A nanobody against a Thermoprotei B box-type domain-containing protein

The target was a B box-type domain-containing protein from Thermoprotei, possibly a single domain of it, and the binder was a 123-residue nanobody. All structures and binding effects reported here were computed, and none was measured.

Target sequence: MPIKLKGLCEVCRERPATRRCELCGRRVCDLDWRGSRCTLCELASCELCGEALSVGYCAVCGRLVCEECSVEVGVARVCKECAARAMHS

Starting nanobody: QVQLQESGGGLVQAGGSLRLTCALSERISSDAKIGWFRQPPGKEREFVASLIWLLRELHYTDSVKGRFTISRDNAENTLYLQMNSLKTEDTAVYYCAADVRESPSPNRGFQYWGQGTQVTVSS

A model of the two together, with the target as the first chain:
């Protein structure tokens, strides 16, 4: 349930805040709310699974990825989709 | 449908600079992800840089850090890649790409690609 919040949305800085992000604690308006997390946390989420926050990016495709959706190849991080494609080629 | 067109490539001596431009056919939101990729001769396309404007998140492949800068001009609906201190290994076809974030996550990827612009760095 939204709680009564004072001040403006910390993302857009234009509309009143009506929600609080469960991951980062930002106070946000309804337009910057994505169900349980704010827009910024949603955009920083793993681009393969959509659940965990990213810890890096794939050196091959540039996707933001969490640990579970990536592997290290030498010194680079590579997402599991790009790693699987290289093994099947 | 978003169309991307790169320009600004060409021949340049090592140590020189070029600025690549990517014109977009329509405005895209601030939560869209913009990227630059390159394909060196005889090699696979590789990631160069990305930008998510709303997050202020900039990522660069290690070989270009400190030399390349990705940016976006919302008024001109244009993306840039400023390339300084160019090296012969930067020779490649450069592509801009966009993920406009129209679909829910997960499994995101770049949906729209430009045709590419050739950059050749001579020694």
């Amino acid at each position: 349930m939204p709680i009564k919040l004072k001040g403006l949305c910390e993302v857009c800085r234009e509309r009143p805040a009506t929600r609080r992000c469960e991951l980062c604690g930002r106070r946000v308006c309804d337009l910057d709310w994505r169900g349980s997390r704010c827009t910024l946390c949603e955009l920083a989420s793993c681009e393969l699974c959509g659940e965990a926050l990213s810890v890096g990016y794939c050196a091959v495709c540039g996707r933001l990825v969490c640990e579970e959706c990536s592997v290290e190849v030498g010194v680079a991080r590579v997402c599991k989709e790009c790693a699987a494609r290289a093994m099947h080629s | 449908q978003v169309q991307l067109q790169e320009s600004g490539g060409g021949l340049v001596q090592a140590g020189g600079s070029l600025r690549l431009t990517c014109a977009l056919s329509e405005r895209i939101s601030s939560d869209a992800k913009i990227g630059w990729f390159r394909q060196p001769p005889g090699k696979e396309r590789e990631f160069v840089a990305s930008l998510i404007w709303l997050l202020r998140e900039l990522h660069y492949t290690d070989s270009v850090k400190g030399r390349f800068t990705i940016s976006r001009d919302n008024a001109e609906n244009t993306l840039y890649l400023q390339m300084n201190s160019l090296k012969t290994e930067d020779t490649a076809v450069y592509y801009c790409a966009a993920d406009v974030r129209e679909s829910p996550s997960p499994n995101r990827g770049f949906q729209y690609w430009g045709q590419g612009t050739q950059v050749t760095v001579s020694s």

Residues are numbered sequentially along each chain, without an antibody numbering scheme. In the starting model, the binder's D31, L54, L55 and R101 gathered around target L43, on a helix that also presented L40 and A44. Binder K33 and R101 formed salt bridges with target E47, and the CDR3 backbone at N107 and R108 hydrogen-bonded to the same loop. Binder F37, F47, H59 and Y60 met the target's Y57, C61, G62 and L64. A script chose the edits, and each variant was built on and compared with the incumbent, the best design up to that point.

Variant 1. S105G removed a CDR3 hydroxyl from the binder, at a residue that hydrogen-bonded to target E42. For this variant, the interface was predicted to bind better. The glycine only grazed target E42 and G50, so no new contact explained the gain; its freer backbone may have let the loop settle more comfortably. S105G was carried forward.

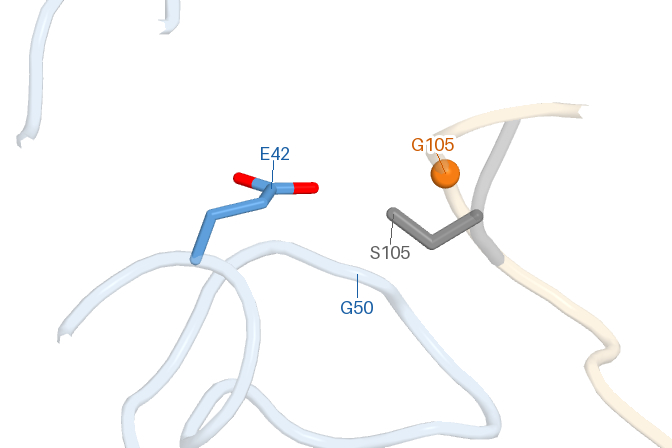
S105G near target E42 and G50, with the old side chain in gray, the new one in orange and target residues in blue. Only one of the repeated predictions is pictured each time, with dashes for its possible hydrogen bonds; the discussion ignores those that don't recur across predictions.

Variant 2. K33H and I52D were made together. In CDR1, K33 formed a salt bridge with target E47 and a hydrogen bond to the G62 backbone, while I52 in CDR2 brushed target L43, E47 and L64. In predicted binding, the pair left the binder far inferior to the incumbent. No reliable placement emerged. Histidine is shorter than lysine and mostly neutral, and aspartate would bring negative charge near E47, so either could have been responsible.

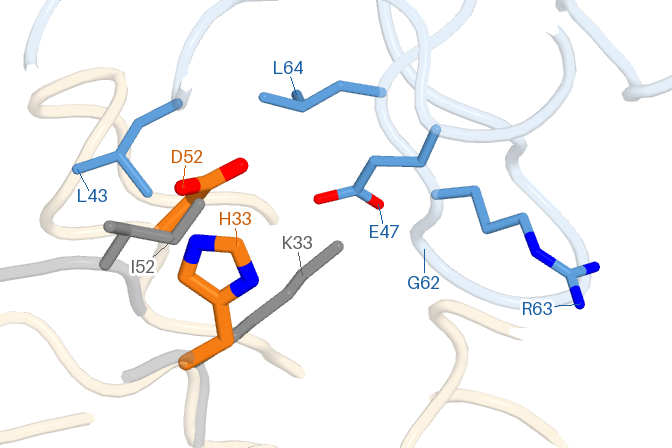
K33H and I52D laid onto the earlier design's pose, with target L43, E47, G62, R63 and L64.

Variant 3. H59W enlarged a CDR2 ring that rested against target Y57 and L64. Under this edit, the modelled interface became weaker. Tryptophan kept both partners, but binder D99 now lay close to target E47. Repulsion between those two acids may have offset any benefit from the larger ring.

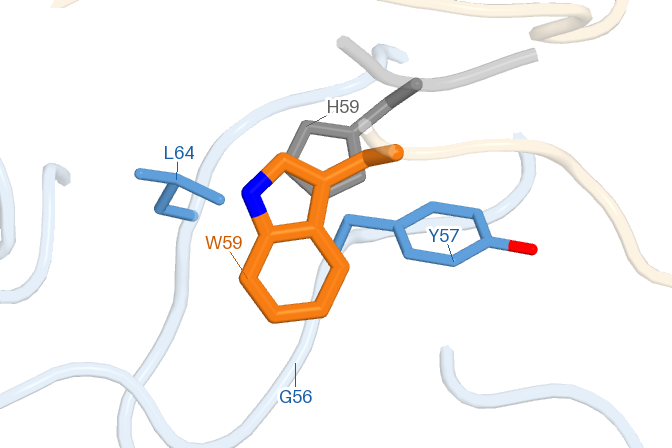
H59W with target G56, Y57 and L64.

Variant 4. R108H changed a CDR3 arginine that lay along target E47 and used its own backbone to hydrogen-bond with E47 and R63. With histidine, the binder was predicted to grip the target far worse. The model could not position it with confidence. Although the hydrogen bonds belonged to the main chain, the long, positive side chain may have held the loop where they could form.

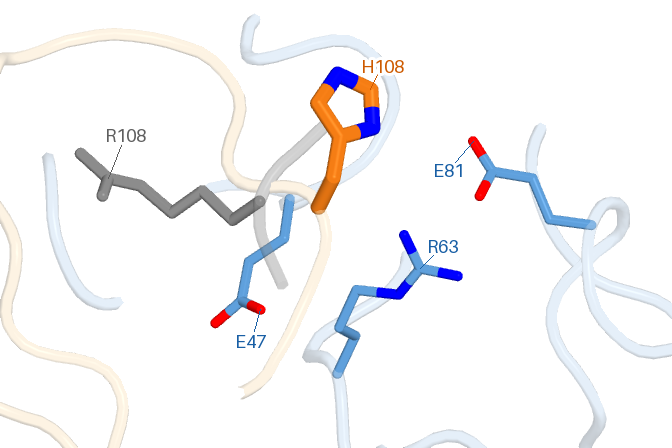
R108H with target E47, R63 and E81.

Variant 5. R108W put a large aromatic group in place of the same arginine, next to target E47 and R63. What the prediction showed was much looser binding. The binding geometry was again uncertain, suggesting that bulk could not stand in for a flexible, charged chain beside a glutamate.

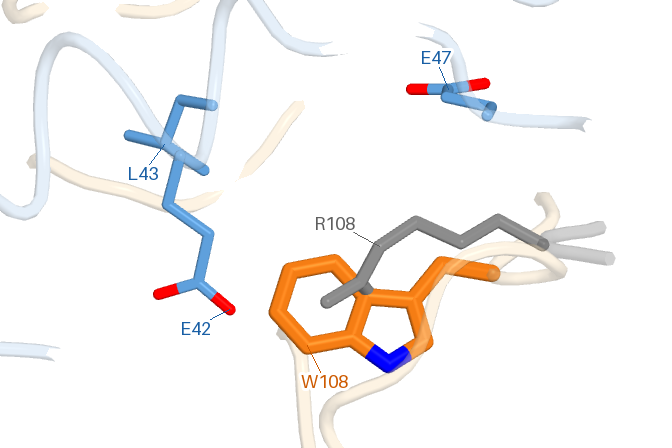
R108W with target E42, L43 and E47.

Variant 6. L55V shortened a CDR2 leucine that covered L40, L43 and A44 on the target helix. The variant's interface was computed to bind worse. Valine reached only L43, which binder I52 now also leaned against. The extra carbon of leucine was probably needed to span this nonpolar patch.

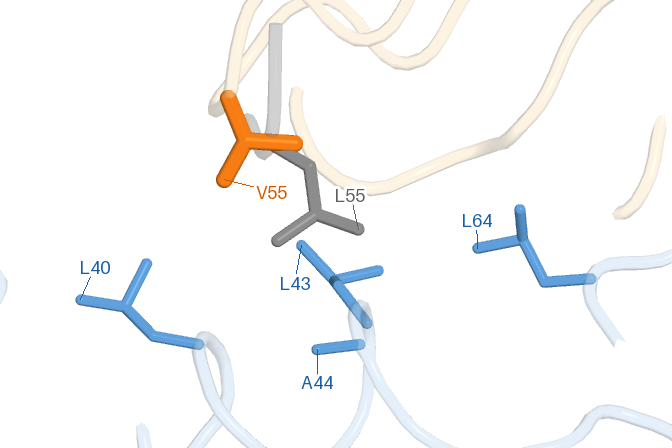
L55V with target L40, L43, A44 and L64.

Variant 7. L54M altered the neighbouring CDR2 leucine, which in the incumbent touched target V11, L40 and L43. In expected binding, it put the binder on par with the incumbent. Methionine kept L40 and L43 and exchanged V11 for T39, so another nonpolar chain of sufficient reach seemed acceptable. With no clear gain, leucine stayed.

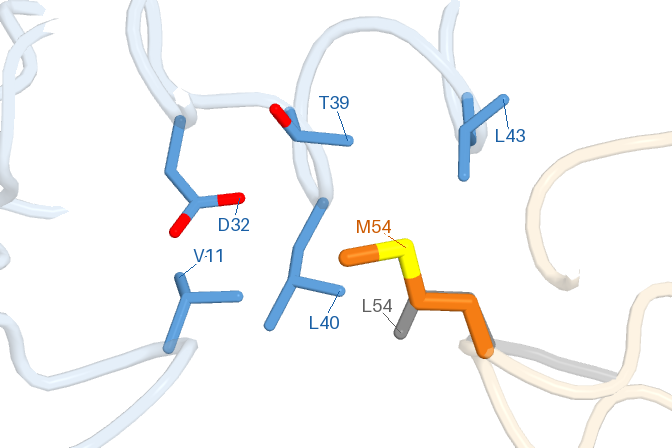
L54M with target V11, T39, L40 and L43.

Variant 8. K33R kept the positive charge of the binder lysine that linked target E47 and the G62 backbone. Under this edit, the predicted interface became much weaker. No dependable pose was found. Charge alone was apparently insufficient, and the broad, flat guanidinium group may not have fitted where a compact amine served both partners.

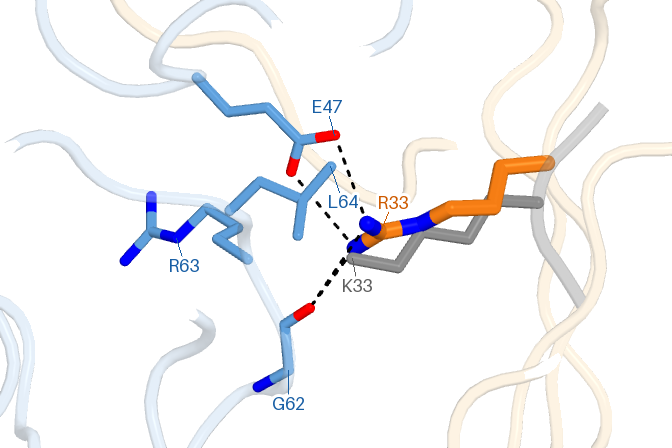
K33R with target E47, G62, R63 and L64.

Variant 9. D31Y and L55M changed two binder residues facing the target helix: D31 in CDR1 touched L43, and L55 covered L40, L43 and A44. With both edits, the binder's modelled grip was far worse. Its placement was too uncertain to read contacts from. Two reshaped side chains may have crowded L43, but their effects could not be separated.

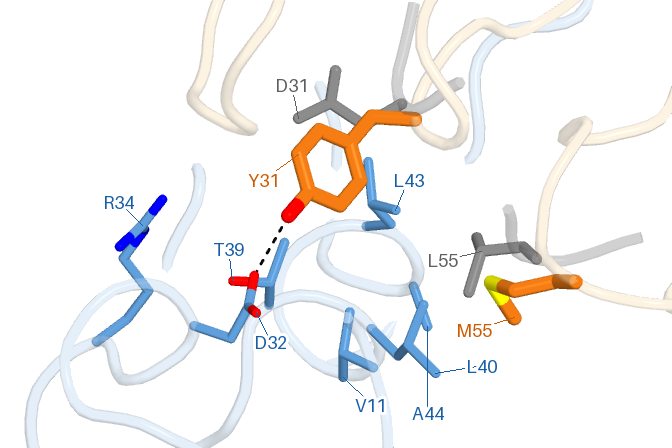
D31Y and L55M with target V11, T39, L40, L43 and A44.

Variant 10. L54V shortened the binder leucine that met target V11, L40 and L43. The calculation showed looser binding. Valine retained only L40. Since methionine had been tolerated, the position seemed to depend more on reach than on the exact shape of leucine.

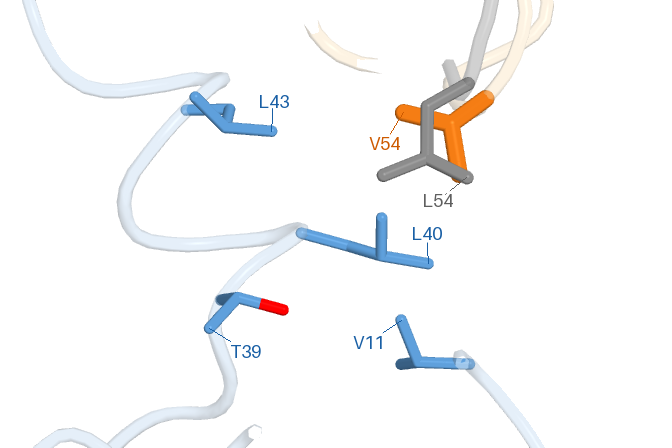
L54V with target V11, T39, L40 and L43.

Variant 11. L55R and R108M replaced the binder leucine over target L40, L43 and A44 and the arginine alongside target E47. For this variant, the interface was predicted to bind far worse. The complex had no trustworthy arrangement. One edit put charge on a nonpolar patch and the other removed charge beside an acid, so both were plausible causes.

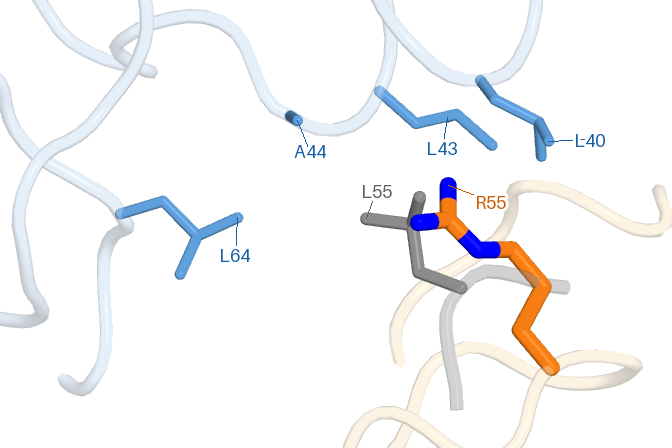
L55R laid onto the earlier design's pose, with target L40, L43, A44 and L64.

Variant 12. N107H changed the CDR3 residue whose backbone paired with that of target E47 and L48. In predicted binding, it made the binder far inferior to the incumbent. The model did not settle on a pose. Asparagine readily supports tight turns, and the ring may have disturbed the loop shape needed for that pairing.

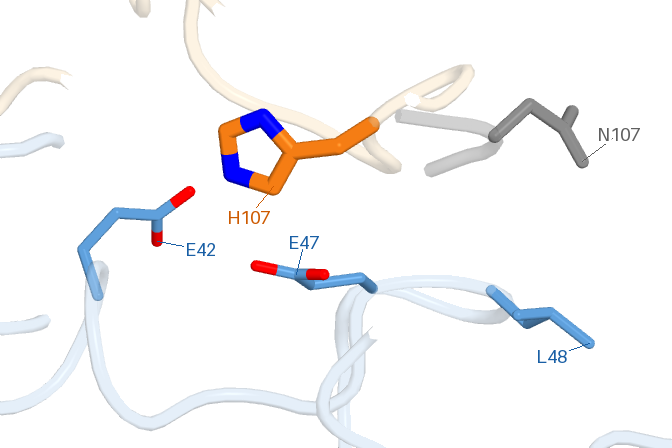
N107H with target E42, E47 and L48.

Variant 13. W53E replaced a CDR2 tryptophan that had no consistent contact with the target. Under this edit, the computed interface became stronger. Glutamate made no lasting contact either, so the contacts did not explain the result. An indirect effect on the loop carrying binder L54 and L55 was possible. W53E joined S105G in the incumbent.

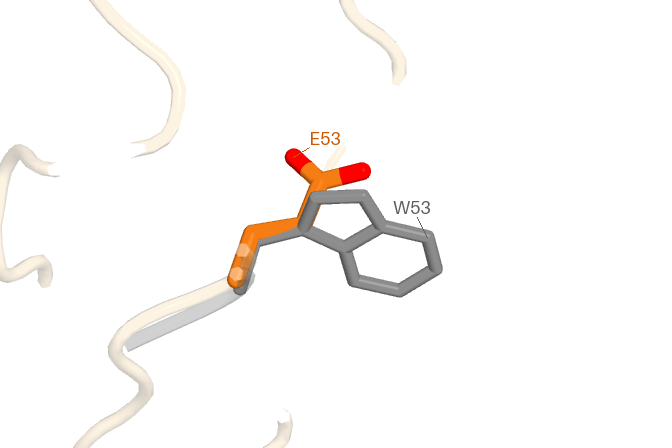
W53E, with no target residue close enough to be drawn.

Variant 14. L54I and N107T introduced two beta-branched residues into the binder. L54 now touched target L40 and L43, and N107 still paired with the E47 and L48 backbone. With these edits, the binder was predicted to grip far worse. It could not be placed reliably. Branching next to the main chain might have hindered either the helix packing or the CDR3 turn, and neither edit was tested alone.

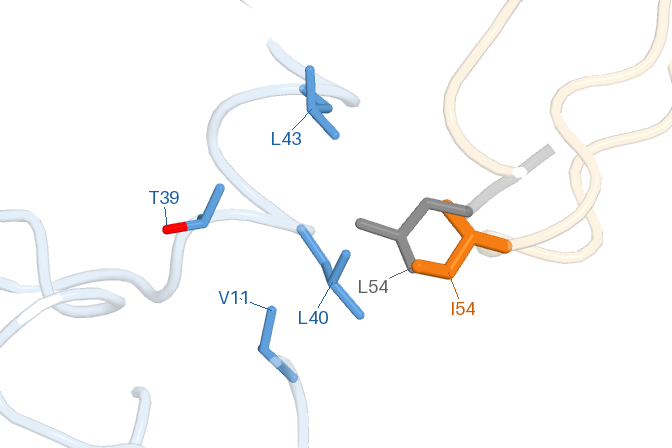
L54I with target V11, T39, L40 and L43.

Variant 15. K33R was tried on the incumbent carrying W53E, where the lysine still bound target E47 and the G62 backbone. The prediction showed much looser binding. As in variant 8, no credible pose emerged, which strengthened the inference that this site required the shape of lysine as well as its charge.

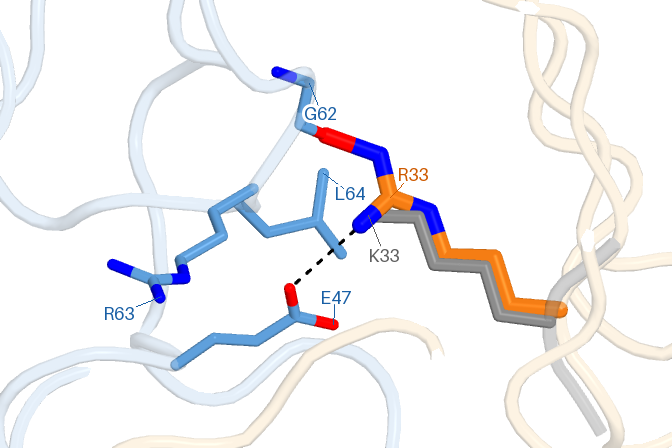
K33R with target E47, G62, R63 and L64.

Variant 16. S50Q and H59W were combined in CDR2. Binder S50 only skimmed target G62, and H59 at this stage rested on Y57 alone. For this variant, the interface was predicted to bind better. Glutamine lay against G62 and hydrogen-bonded to its backbone, while tryptophan covered both Y57 and L64. A glycine leaves its backbone accessible, which probably suited the longer amide. H59W alone had lost ground on an earlier incumbent and S50Q was never isolated, so the gain was credited to the pair. Both were carried forward.

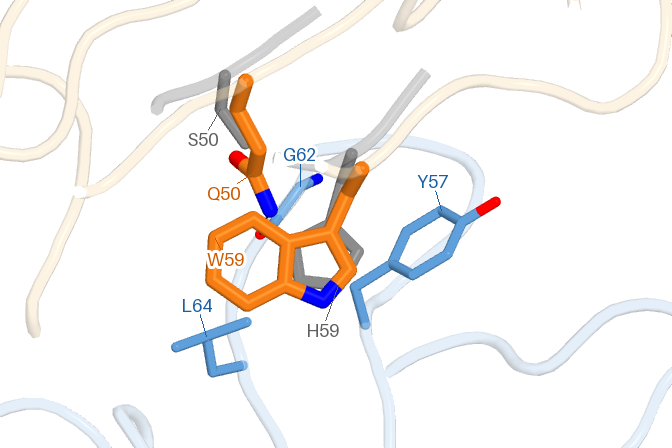
S50Q and H59W with target Y57, G62 and L64.

Variant 17. D31Y, this time alone, replaced the CDR1 aspartate touching target L43. In expected binding, it left the binder inferior to the incumbent. Tyrosine kept L43 and added T39, so lost contacts were not the explanation. The large ring may have fitted the edge of the helix less well than the small acid.

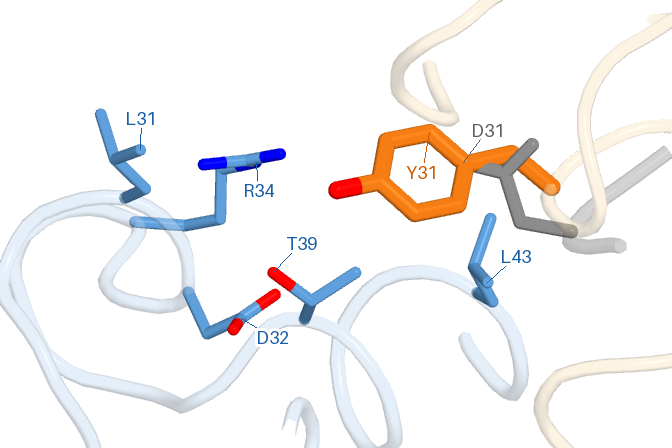
D31Y with target L31, D32, R34, T39 and L43.

Variant 18. W59L replaced the binder tryptophan spanning target Y57 and L64. Under this edit, the modelled interface became much weaker. Leucine held Y57 but lost L64. With Q50 present, a broad aromatic face seemed to matter beyond simply being nonpolar.

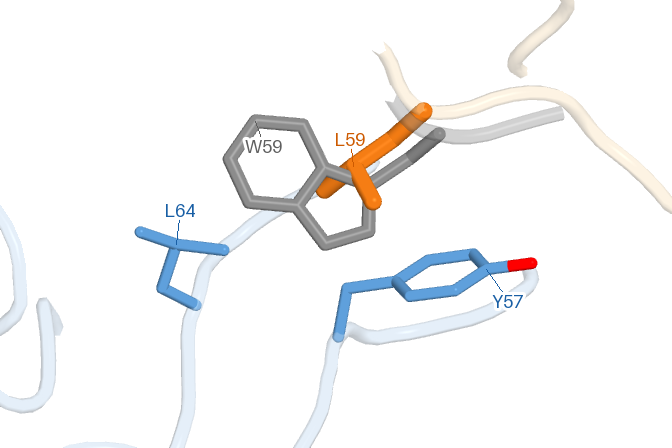
W59L with target Y57 and L64.

Variant 19. R108K preserved the charge of the binder arginine that lay along target E47 and made backbone hydrogen bonds to E47 and R63. With lysine, the binder was predicted to grip worse. The new residue only brushed R63. Binder N107 gained a backbone hydrogen bond to R63 but lost its bond to target L48, and binder P106 came away from target C49. Charge may have helped preserve a pose that histidine and tryptophan could not, but arginine appeared to hold the whole loop in register.

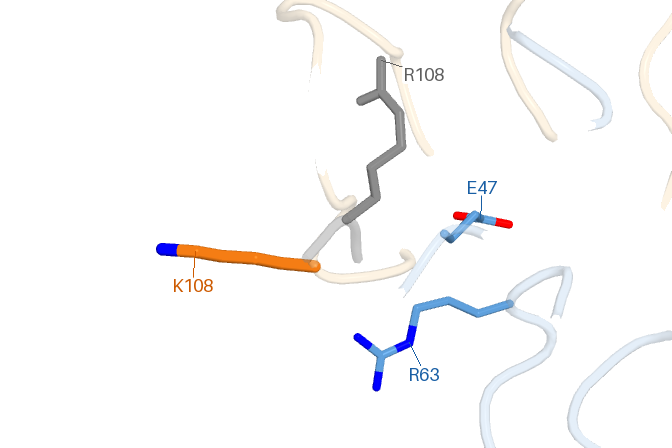
R108K with target E47 and R63.

The best design overall was variant 16, carrying S50Q, W53E, H59W and S105G. It was predicted to bind far better than the start, with a confidently modelled interface.

Final nanobody: QVQLQESGGGLVQAGGSLRLTCALSERISSDAKIGWFRQPPGKEREFVAQLIELLRELWYTDSVKGRFTISRDNAENTLYLQMNSLKTEDTAVYYCAADVRESPGPNRGFQYWGQGTQVTVSS

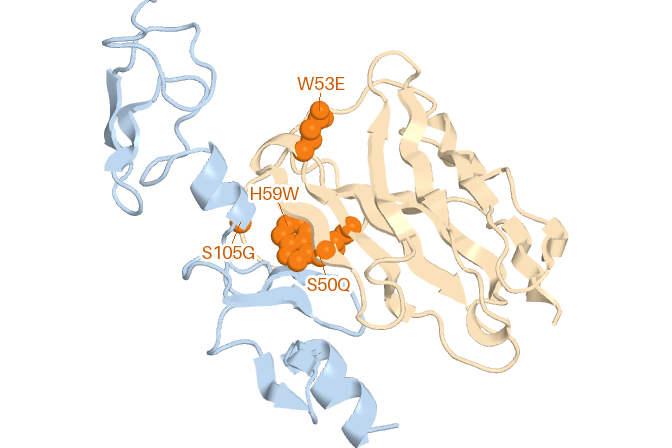
The final complex, with the target in pale blue, the binder in pale orange and side chains that differ from the start as orange spheres.

For this target, the predictions favored nonpolar side chains with enough reach over the helix at L40, L43 and A44: leucine or methionine at binder position 54 and leucine at 55, with aspartate preferred to tyrosine at 31. Around target E47, they favored lysine at binder 33 and arginine at 108, with N107 retained for the backbone pairing. Binder R101 supplied another salt bridge there but was never varied. On the target's Y57, G62 and L64, they favored Q50 and W59 together, alongside the untested framework contacts of binder F37, F47 and Y60. Glycine at binder 105 and glutamate at 53 were also preferred, for reasons the contacts did not reveal. The changes to avoid, on these predictions, were valine at 54 or 55, leucine at 59, rings at 107 or 108, and lysine–arginine swaps at 33 or 108.